Researcher: The target is a NodB homology domain-containing protein from Paenibacillaceae.

Target sequence: MRRSKLTVLLLLSLVLGCGASTGQQAGEPIGEQSPAPVAFSPQTKQPETEKEPETPSLAELRRKFPETFIFNGPTDAKVVALTFDDAPDNTFTPLVLDALKEAGVQATFFVVGQRVEKYPEVMRRIVQEGHIVGNHSYSHANLPKLSDADFRSQITRTDELIRQYTGYVPSYVRPPYGNINEEQLKWFAGQQRKVVNWNVDSLDWKGLSKDEVAANILDHIKPGAIILQHSGGGVGAELTGTVEALPVVIAKLREQGYRMATIPRLLGQH

Starting minibinder: MESYGLLLGMREYNILGYWVQLVIYETSKGKIIVTVIVILDEENFDNGEQIVDTAEYDSEEEAEEDFEELKEVARKFIEEQ

This is the structural model for those sequences.
Amino acid sequence: MRRSKLTVLLLLSLVLGCGASTGQQAGEPIGEQSPAPVAFSPQTKQPETEKEPETPSLAELRRKFPETFIFNGPTDAKVVALTFDDAPDNTFTPLVLDALKEAGVQATFFVVGQRVEKYPEVMRRIVQEGHIVGNHSYSHANLPKLSDADFRSQITRTDELIRQYTGYVPSYVRPPYGNINEEQLKWFAGQQRKVVNWNVDSLDWKGLSKDEVAANILDHIKPGAIILQHSGGGVGAELTGTVEALPVVIAKLREQGYRMATIPRLLGQH
Amino acid sequence: MESYGLLLGMREYNILGYWVQLVIYETSKGKIIVTVIVILDEENFDNGEQIVDTAEYDSEEEAEEDFEELKEVARKFIEEQ
Repeated sequence: MRRSKLTVLLLLSLVLGCGASTGQQAGEPIGEQSPAPVAFSPQTKQPETEKEPETPSLAELRRKFPETFIFNGPTDAKVVALTFDDAPDNTFTPLVLDALKEAGVQATFFVVGQRVEKYPEVMRRIVQEGHIVGNHSYSHANLPKLSDADFRSQITRTDELIRQYTGYVPSYVRPPYGNINEEQLKWFAGQQRKVVNWNVDSLDWKGLSKDEVAANILDHIKPGAIILQHSGGGVGAELTGTVEALPVVIAKLREQGYRMATIPRLLGQH
Repeated sequence: MESYGLLLGMREYNILGYWVQLVIYETSKGKIIVTVIVILDEENFDNGEQIVDTAEYDSEEEAEEDFEELKEVARKFIEEQ
């Protein structure tokens, strides 16, 4: 039994997530989705107390909706997608854009509607530099917790903001925390839209170093990978490792014969 | 520590009113990592997610056998906050 003992790793995570500043959690590749001593948090909508209903796992939903709920692209060619959640911000999104431009790579940004409203110049830059924009909800909400009306509002408000900058309603959505339920997947399937998660996680949202971010990508890369990274966050976000890793990751992937593509191009769409 | 960026799966639970995720990765050496995450504040990116445990296993089957204990770790963390 070796359950034990990654205490060192746990401590490092806690330090990064709980540093003296309010550490940034860049991207929540996995969140679970939201009381005893802490802040039985008045600032979030409390989930229902207790009792765990039987819900389909994300693995079951992936099997049920294989054309809608996407974790990777085709595996028969060395093509991968760099993706970035939580854009735009005023600090890391421009730095990520600089690194992508220098490398001659276009990527996919899943934007938060509130942030699009707050940082219009950075949003315009994402579009002008030829990147694809996907929907990451309006307020970074945990979508399965919402009523149907609030869920649809989170998506449609952000769709309209994206359309104002891009001229399109995005075909691609990434749910905050990777969380979605069956009825929400049915809603997107009925619109012929894709819900795009990932299969390679940089873990950059933990505030990892350049070398750690790069290793989480490069040691696990495979044809068709959809790579989760973050390019925005709240106050105290620390994504320097993401920014510094990008040139190294892109150069190494090219040396291995990979092409970096946007999500539509990876998936053979549009 | 080994890198572990290959996502194998995710499971989510509602424990004491909070969302808890068990995220399952494969390391570069073929071990399994499960990260236990509690979402404390969904409206604040900086304070929303807390990694409360990370555990290593020899196989996905061993990891799955331990999920109830990992959920209990999350429960205890929530109760102490």

Modeller: All structures and binding changes here are computed predictions, not experimental observations.

Researcher: Binder Y25 hydrogen-bonds to target D201 and rests against D201 and L203. Does Y25D affect binding?

Modeller: It seems to: predicted binding weakens sharply, so Y25 stays. The aspartate touches target L203 and forms a salt bridge with K206, but loses D201, and the binder sits differently. A short acid probably makes a poor partner for the acidic D201.

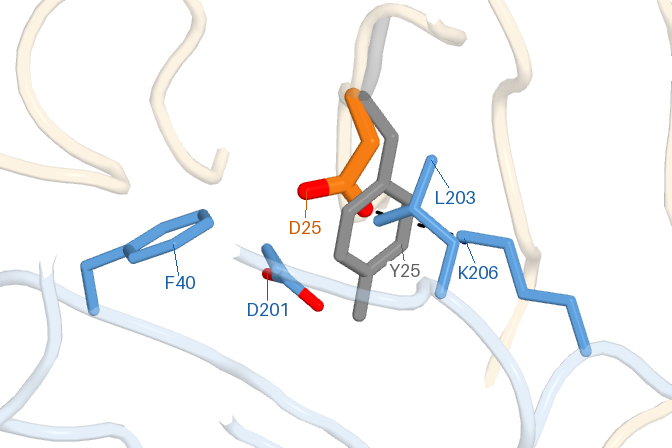
Y25D near target D201, L203 and K206, with the old binder laid onto the new pose, the old side chain gray, the new orange and target residues blue. Only one of the repeated predictions is pictured each time, with dashes for its possible hydrogen bonds; the description keeps to bonds found in a majority of the models.

Researcher: Binder E12, on the first strand, grazes target L58 and N179. Does E12A enhance affinity?

Modeller: Yes, predicted affinity is enhanced, and E12A is carried forward. Alanine only brushes target N179, while the pose shifts and binder N14 meets target P53. Removing a charge that contributes little may let the strand settle better.

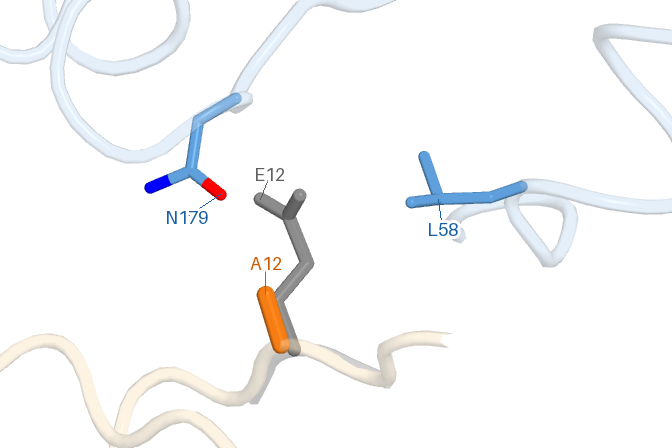
E12A beside target L58 and N179.

Researcher: Binder E49, on the fourth strand, lies against target Y177. What does E49M do to affinity?

Modeller: Nothing meaningful in the prediction, so it is set aside. Methionine reaches both target Y177 and W205. A nonpolar chain suits those rings, but the added contact brings no clear benefit.

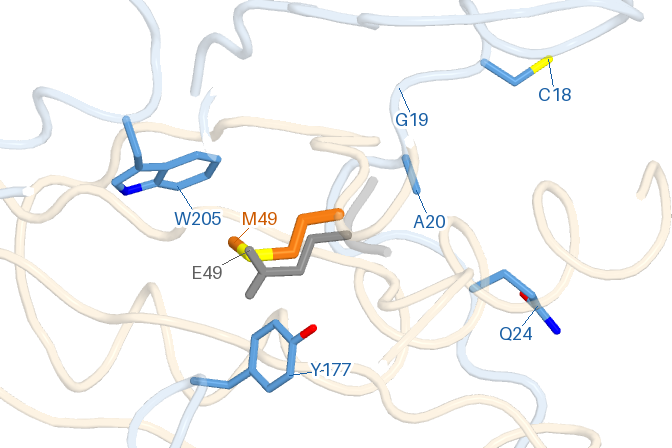
E49M with target Y177 and W205.

Researcher: On that strand, binder I51 sits against target W205 and K206. How does binding shift, if at all, with I51L?

Modeller: It isn't predicted to shift, and I51 stays. Leucine only skims those residues, and a salt bridge from binder E69 to target R3 disappears. The site apparently tolerates a differently branched hydrophobic side chain.

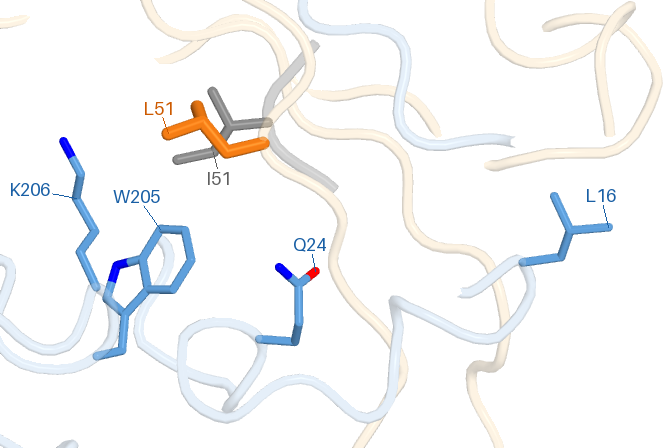
I51L with target W205 and K206.

Researcher: Binder loop residue D41 has no consistent contact, and binder Y57 brushes target R2 and R3. How is binding affected by D41A with Y57Q?

Modeller: Negatively, by prediction, so neither is kept. A41 grazes target Y177, Q57 has no lasting partner, and binder K71 loses its salt bridge to target E52. Either substitution could be responsible.

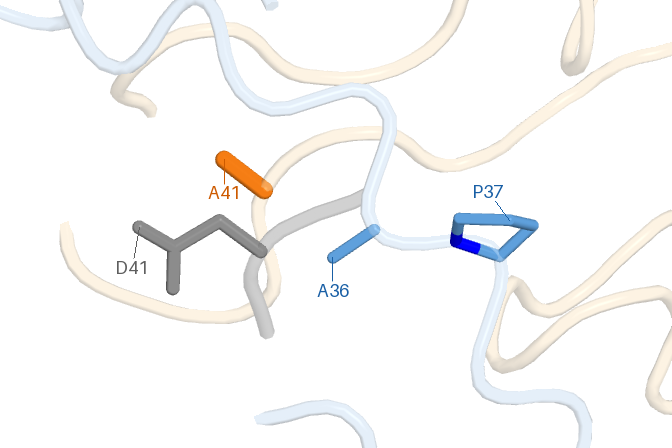
D41A with target A36 and P37.

Researcher: Binder N47, in a loop, lightly touches target C18. Evaluate N47F against the best design so far.

Modeller: It probably matches it in modelled binding, and N47 stays. Phenylalanine leans on target Y177, while binder E69 loses its bridge to target R3. Ring against ring is plausible chemistry, but yields no net gain here.

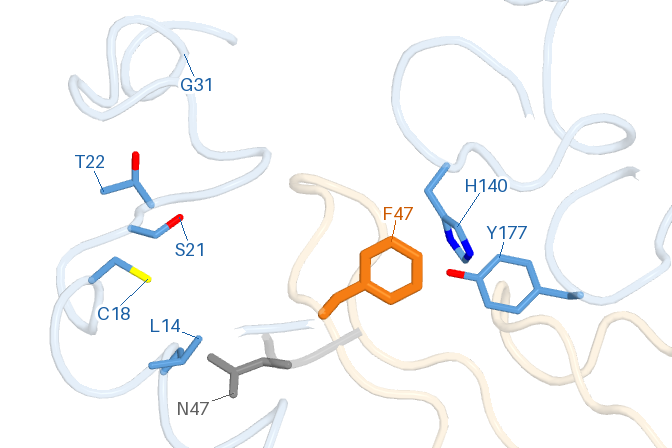
N47F with target C18, H140 and Y177.

Researcher: Binder S3 contacts target A215 and N216 and hydrogen-bonds to D219 and H220. The backbone of binder G5 bonds to target D201 and H220. Does S3N with G5D affect binding?

Modeller: It seems to: predicted binding is far weaker, and both are dropped. The candidate cannot be placed reliably, so its contacts are unknown. Larger side chains might disrupt this closely bonded loop.

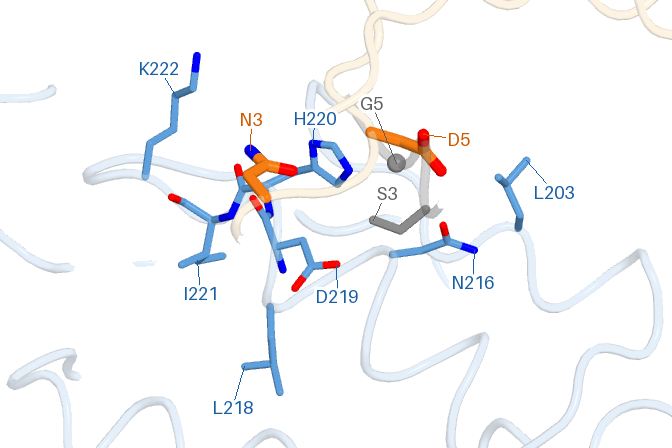
S3N and G5D laid onto the earlier design's pose, near target N216, D219 and H220.

Researcher: Another candidate pairs G5T, at that backbone-bonded glycine, with E49N, at the binder glutamate against target Y177. Is affinity enhanced?

Modeller: No, predicted affinity is greatly diminished, and neither is kept. Again no trustworthy pose emerges. Since position 49 tolerates methionine, suspicion falls on branched threonine crowding the loop, though this pair cannot establish that.

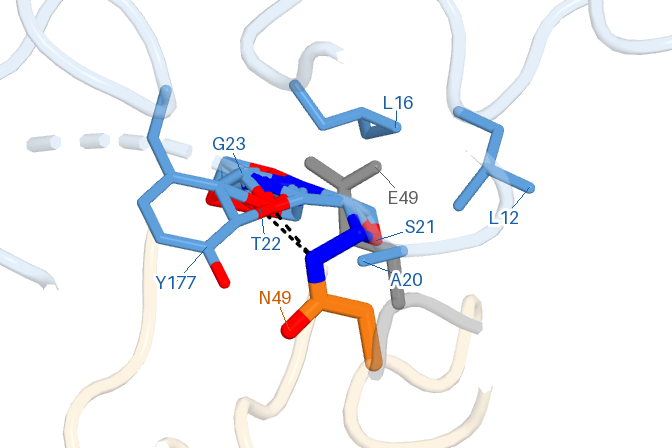
E49N with target Y177 and nearby residues.

Researcher: Binder T54, on the fourth strand, just reaches target S4. What does T54K do to affinity?

Modeller: Computed affinity holds steady, so T54 stays. The lysine lies near target K206, also positive, and binder D66 loses a salt bridge to target R3. Lysine's flexibility may soften the repulsion.

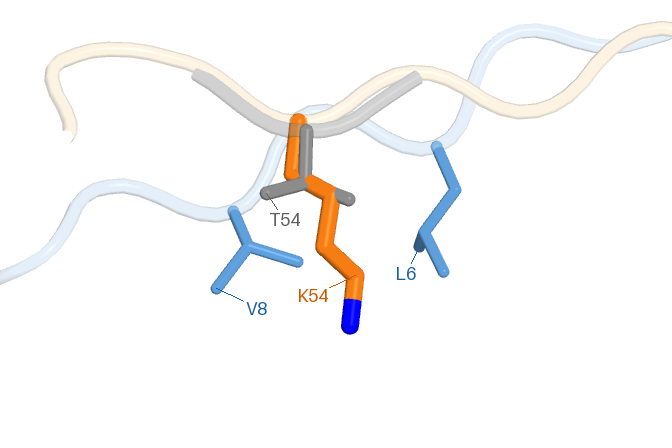
T54K with target L6 and V8.

Researcher: Binder G9, on the first strand, has no stable partner on the target. How does binding shift, if at all, with G9D?

Modeller: It shifts upward in the prediction, and G9D joins E12A. Aspartate hydrogen-bonds to target S57 and the backbone of L58 and A59, and nestles against A59. Binder M10 and T54 gain backbone bonds to target L58 and L6 respectively, though some contacts go, including binder Q21's bond to target Y177. A carboxylate readily accepts bonds from hydroxyls and backbone amides, which probably anchors the strand.

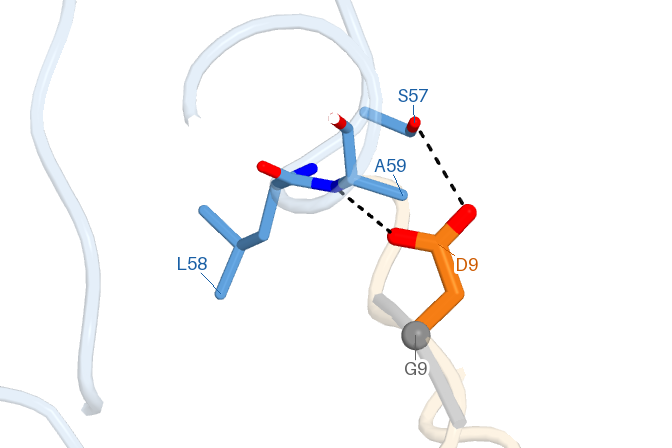
G9D with target S57, L58 and A59.

Researcher: Binder G5 bonds to target D201 and H220, while binder loop residue L16 has no regular contact. How is binding affected by G5E with L16Q?

Modeller: Very negatively, as modelled, so both are dropped. E5 only skims target N199 and K222, and Q16 grazes target E50. The glycine's bonds vanish and binder S3 and Y4 lose contacts, despite gains around target E52 and E54. Glutamate may dislodge the loop.

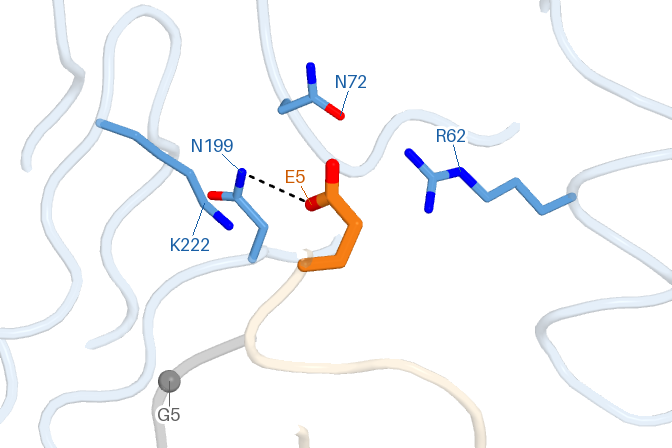
G5E near target N199 and K222, with the old binder laid onto the new pose.

Researcher: Binder Q50, on the fourth strand, makes no persistent contact. Evaluate Q50K against the best design so far.

Modeller: It is expected to bind about equally well, and Q50 stays. Lysine meets target S13, and binder A12 gains a backbone bond to target T55. Those contacts apparently add little.

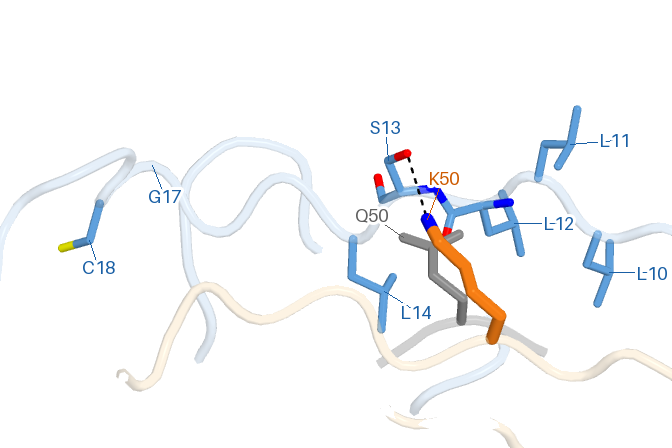
Q50K with target S13 and its neighbours.

Researcher: Binder Y18, on the second strand, brushes target S21, and G5 holds its backbone bonds to target D201 and H220. Does G5L with Y18K affect binding?

Modeller: It seems to: predicted binding drops steeply, and neither is kept. L5 makes only glancing contact with target N199, D201, L203 and H220, K18 finds no steady partner, and binder S3 loses its bond to target D219. Every candidate replacing G5 fares far worse. Each carries a second substitution, but together they suggest there is no room for a side chain.

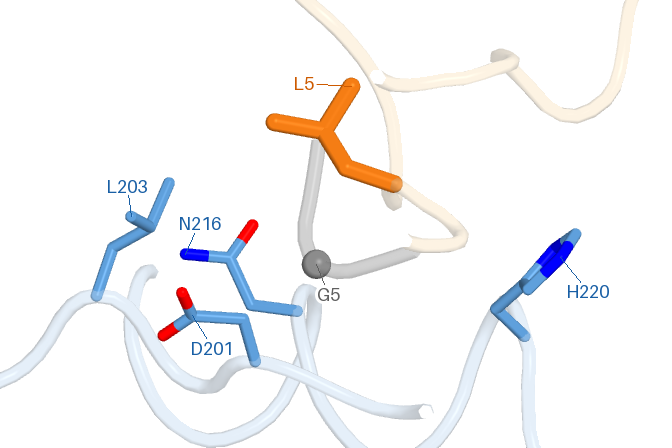
G5L with target D201, L203, N216 and H220.

Researcher: Binder R11, on the first strand, grazes target S57, and binder E49 lies against target Y177. Does R11H with E49M enhance affinity?

Modeller: Yes, computed affinity is enhanced, and both are carried forward. Histidine settles against target S57, and methionine spans target Y177 and W205. Binder A12 and W19 gain contacts with target E54, and binder N44 replaces D46 against target G234, while links to target R3 and L6 go. E49M alone is neutral in an earlier design, hinting that the more compact histidine matters, but R11H is never tried alone, so the gain belongs to the pair.

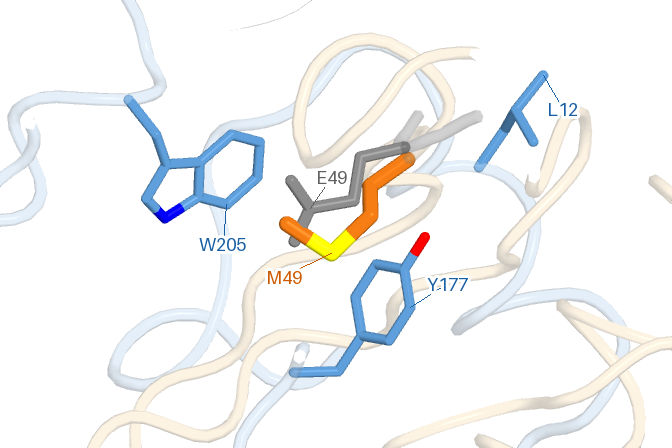
E49M with target L12, Y177 and W205.

Researcher: Binder D9 bonds to target S57, L58 and A59, and binder I37, on the third strand, rests on target W205. What does D9T with I37A do to affinity?

Modeller: It lowers predicted affinity greatly, so D9 and I37 stay. Threonine merely brushes target A59, and alanine no longer holds W205. Losing both a polar anchor and a hydrophobic contact probably outweighs the gains elsewhere, though their shares cannot be separated.

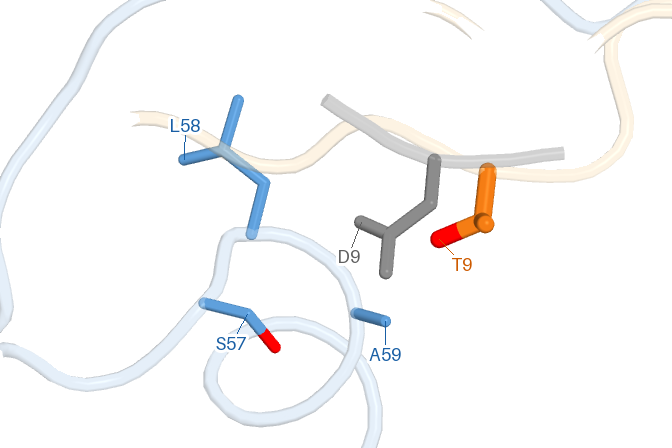
D9T with target S57, L58 and A59.

Researcher: Binder L16 has no settled contact from its loop. How does binding shift, if at all, with L16R?

Modeller: Modelled binding doesn't shift, and L16 stays. Arginine finds no lasting partner either, which may explain the tolerance. Binder L7 gains target F71, while binder A12 and W19 lose target E54, suggesting those E54 contacts are dispensable.

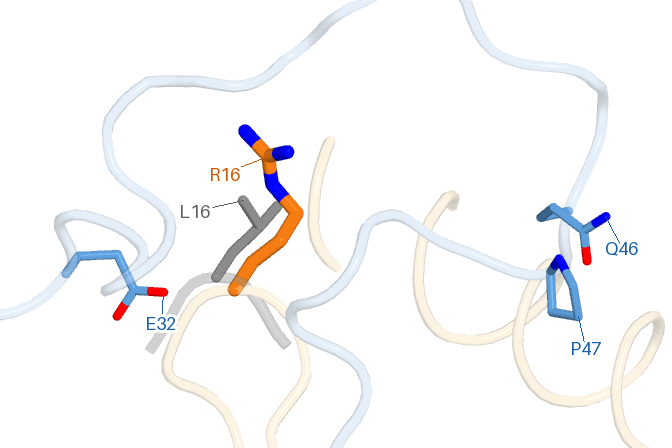
L16R with target E32, Q46 and P47.

Researcher: Binder D53, on the fourth strand, has no sustained contact. How is binding affected by D53Y?

Modeller: It isn't, really, in the prediction, so D53 stays. Tyrosine lies against target L9, but contacts near the target's N-terminus seem to count for little.

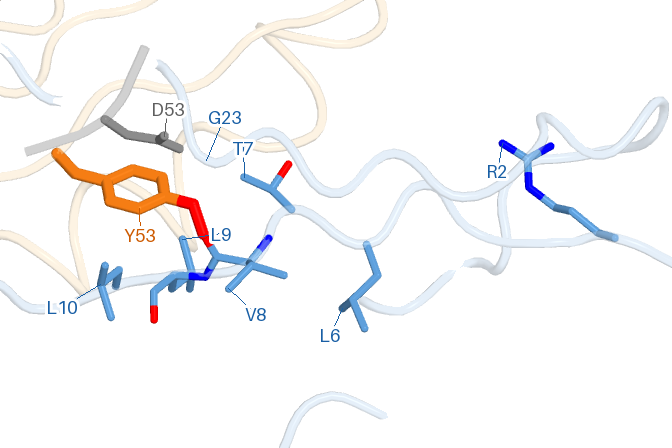
D53Y with target L9 and its neighbours.

Researcher: Which design is best overall?

Modeller: The one carrying G9D, R11H, E12A and E49M, which has a confidently modelled interface and is predicted to bind far better than the start.

Its sequence: MESYGLLLDMHAYNILGYWVQLVIYETSKGKIIVTVIVILDEENFDNGMQIVDTAEYDSEEEAEEDFEELKEVARKFIEEQ

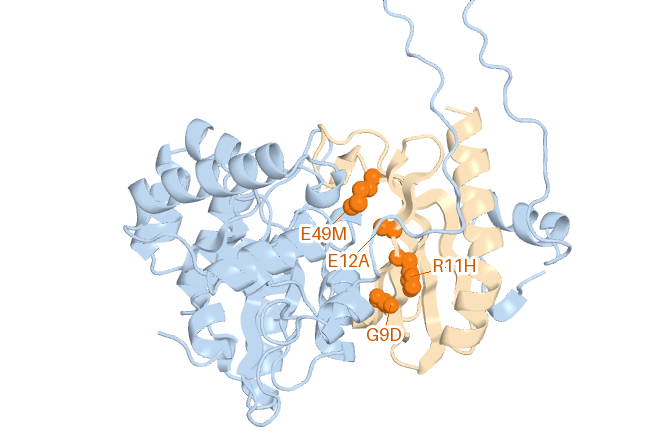
The final complex, with the target pale blue, the binder pale orange and side chains that differ from the start as orange spheres.

Researcher: What does this target want from a binder?

Modeller: The predictions favor a close-fitting loop at binder positions 3 to 5, with serine bonding to target D219 and H220 and glycine letting the backbone reach target D201. Along the first strand, they favor aspartate at 9 for target S57 through A59, alanine over glutamate at 12, and histidine at 11 together with methionine at 49 on the fourth strand.

They also favor tyrosine at binder 25, against target D201 and L203. Nonpolar binder residues I37, I39, M49 and I51 cover target Y177 and W205. Binder L7 against target W198, F45 against target H140 and E42 paired with target K145 also line the modelled interface, though no candidate tests them.

The predictions argue against replacing binder G5, putting aspartate at 25, or giving up D9 and I37 together, and they offer little reward for extra contacts with the target's N-terminal stretch.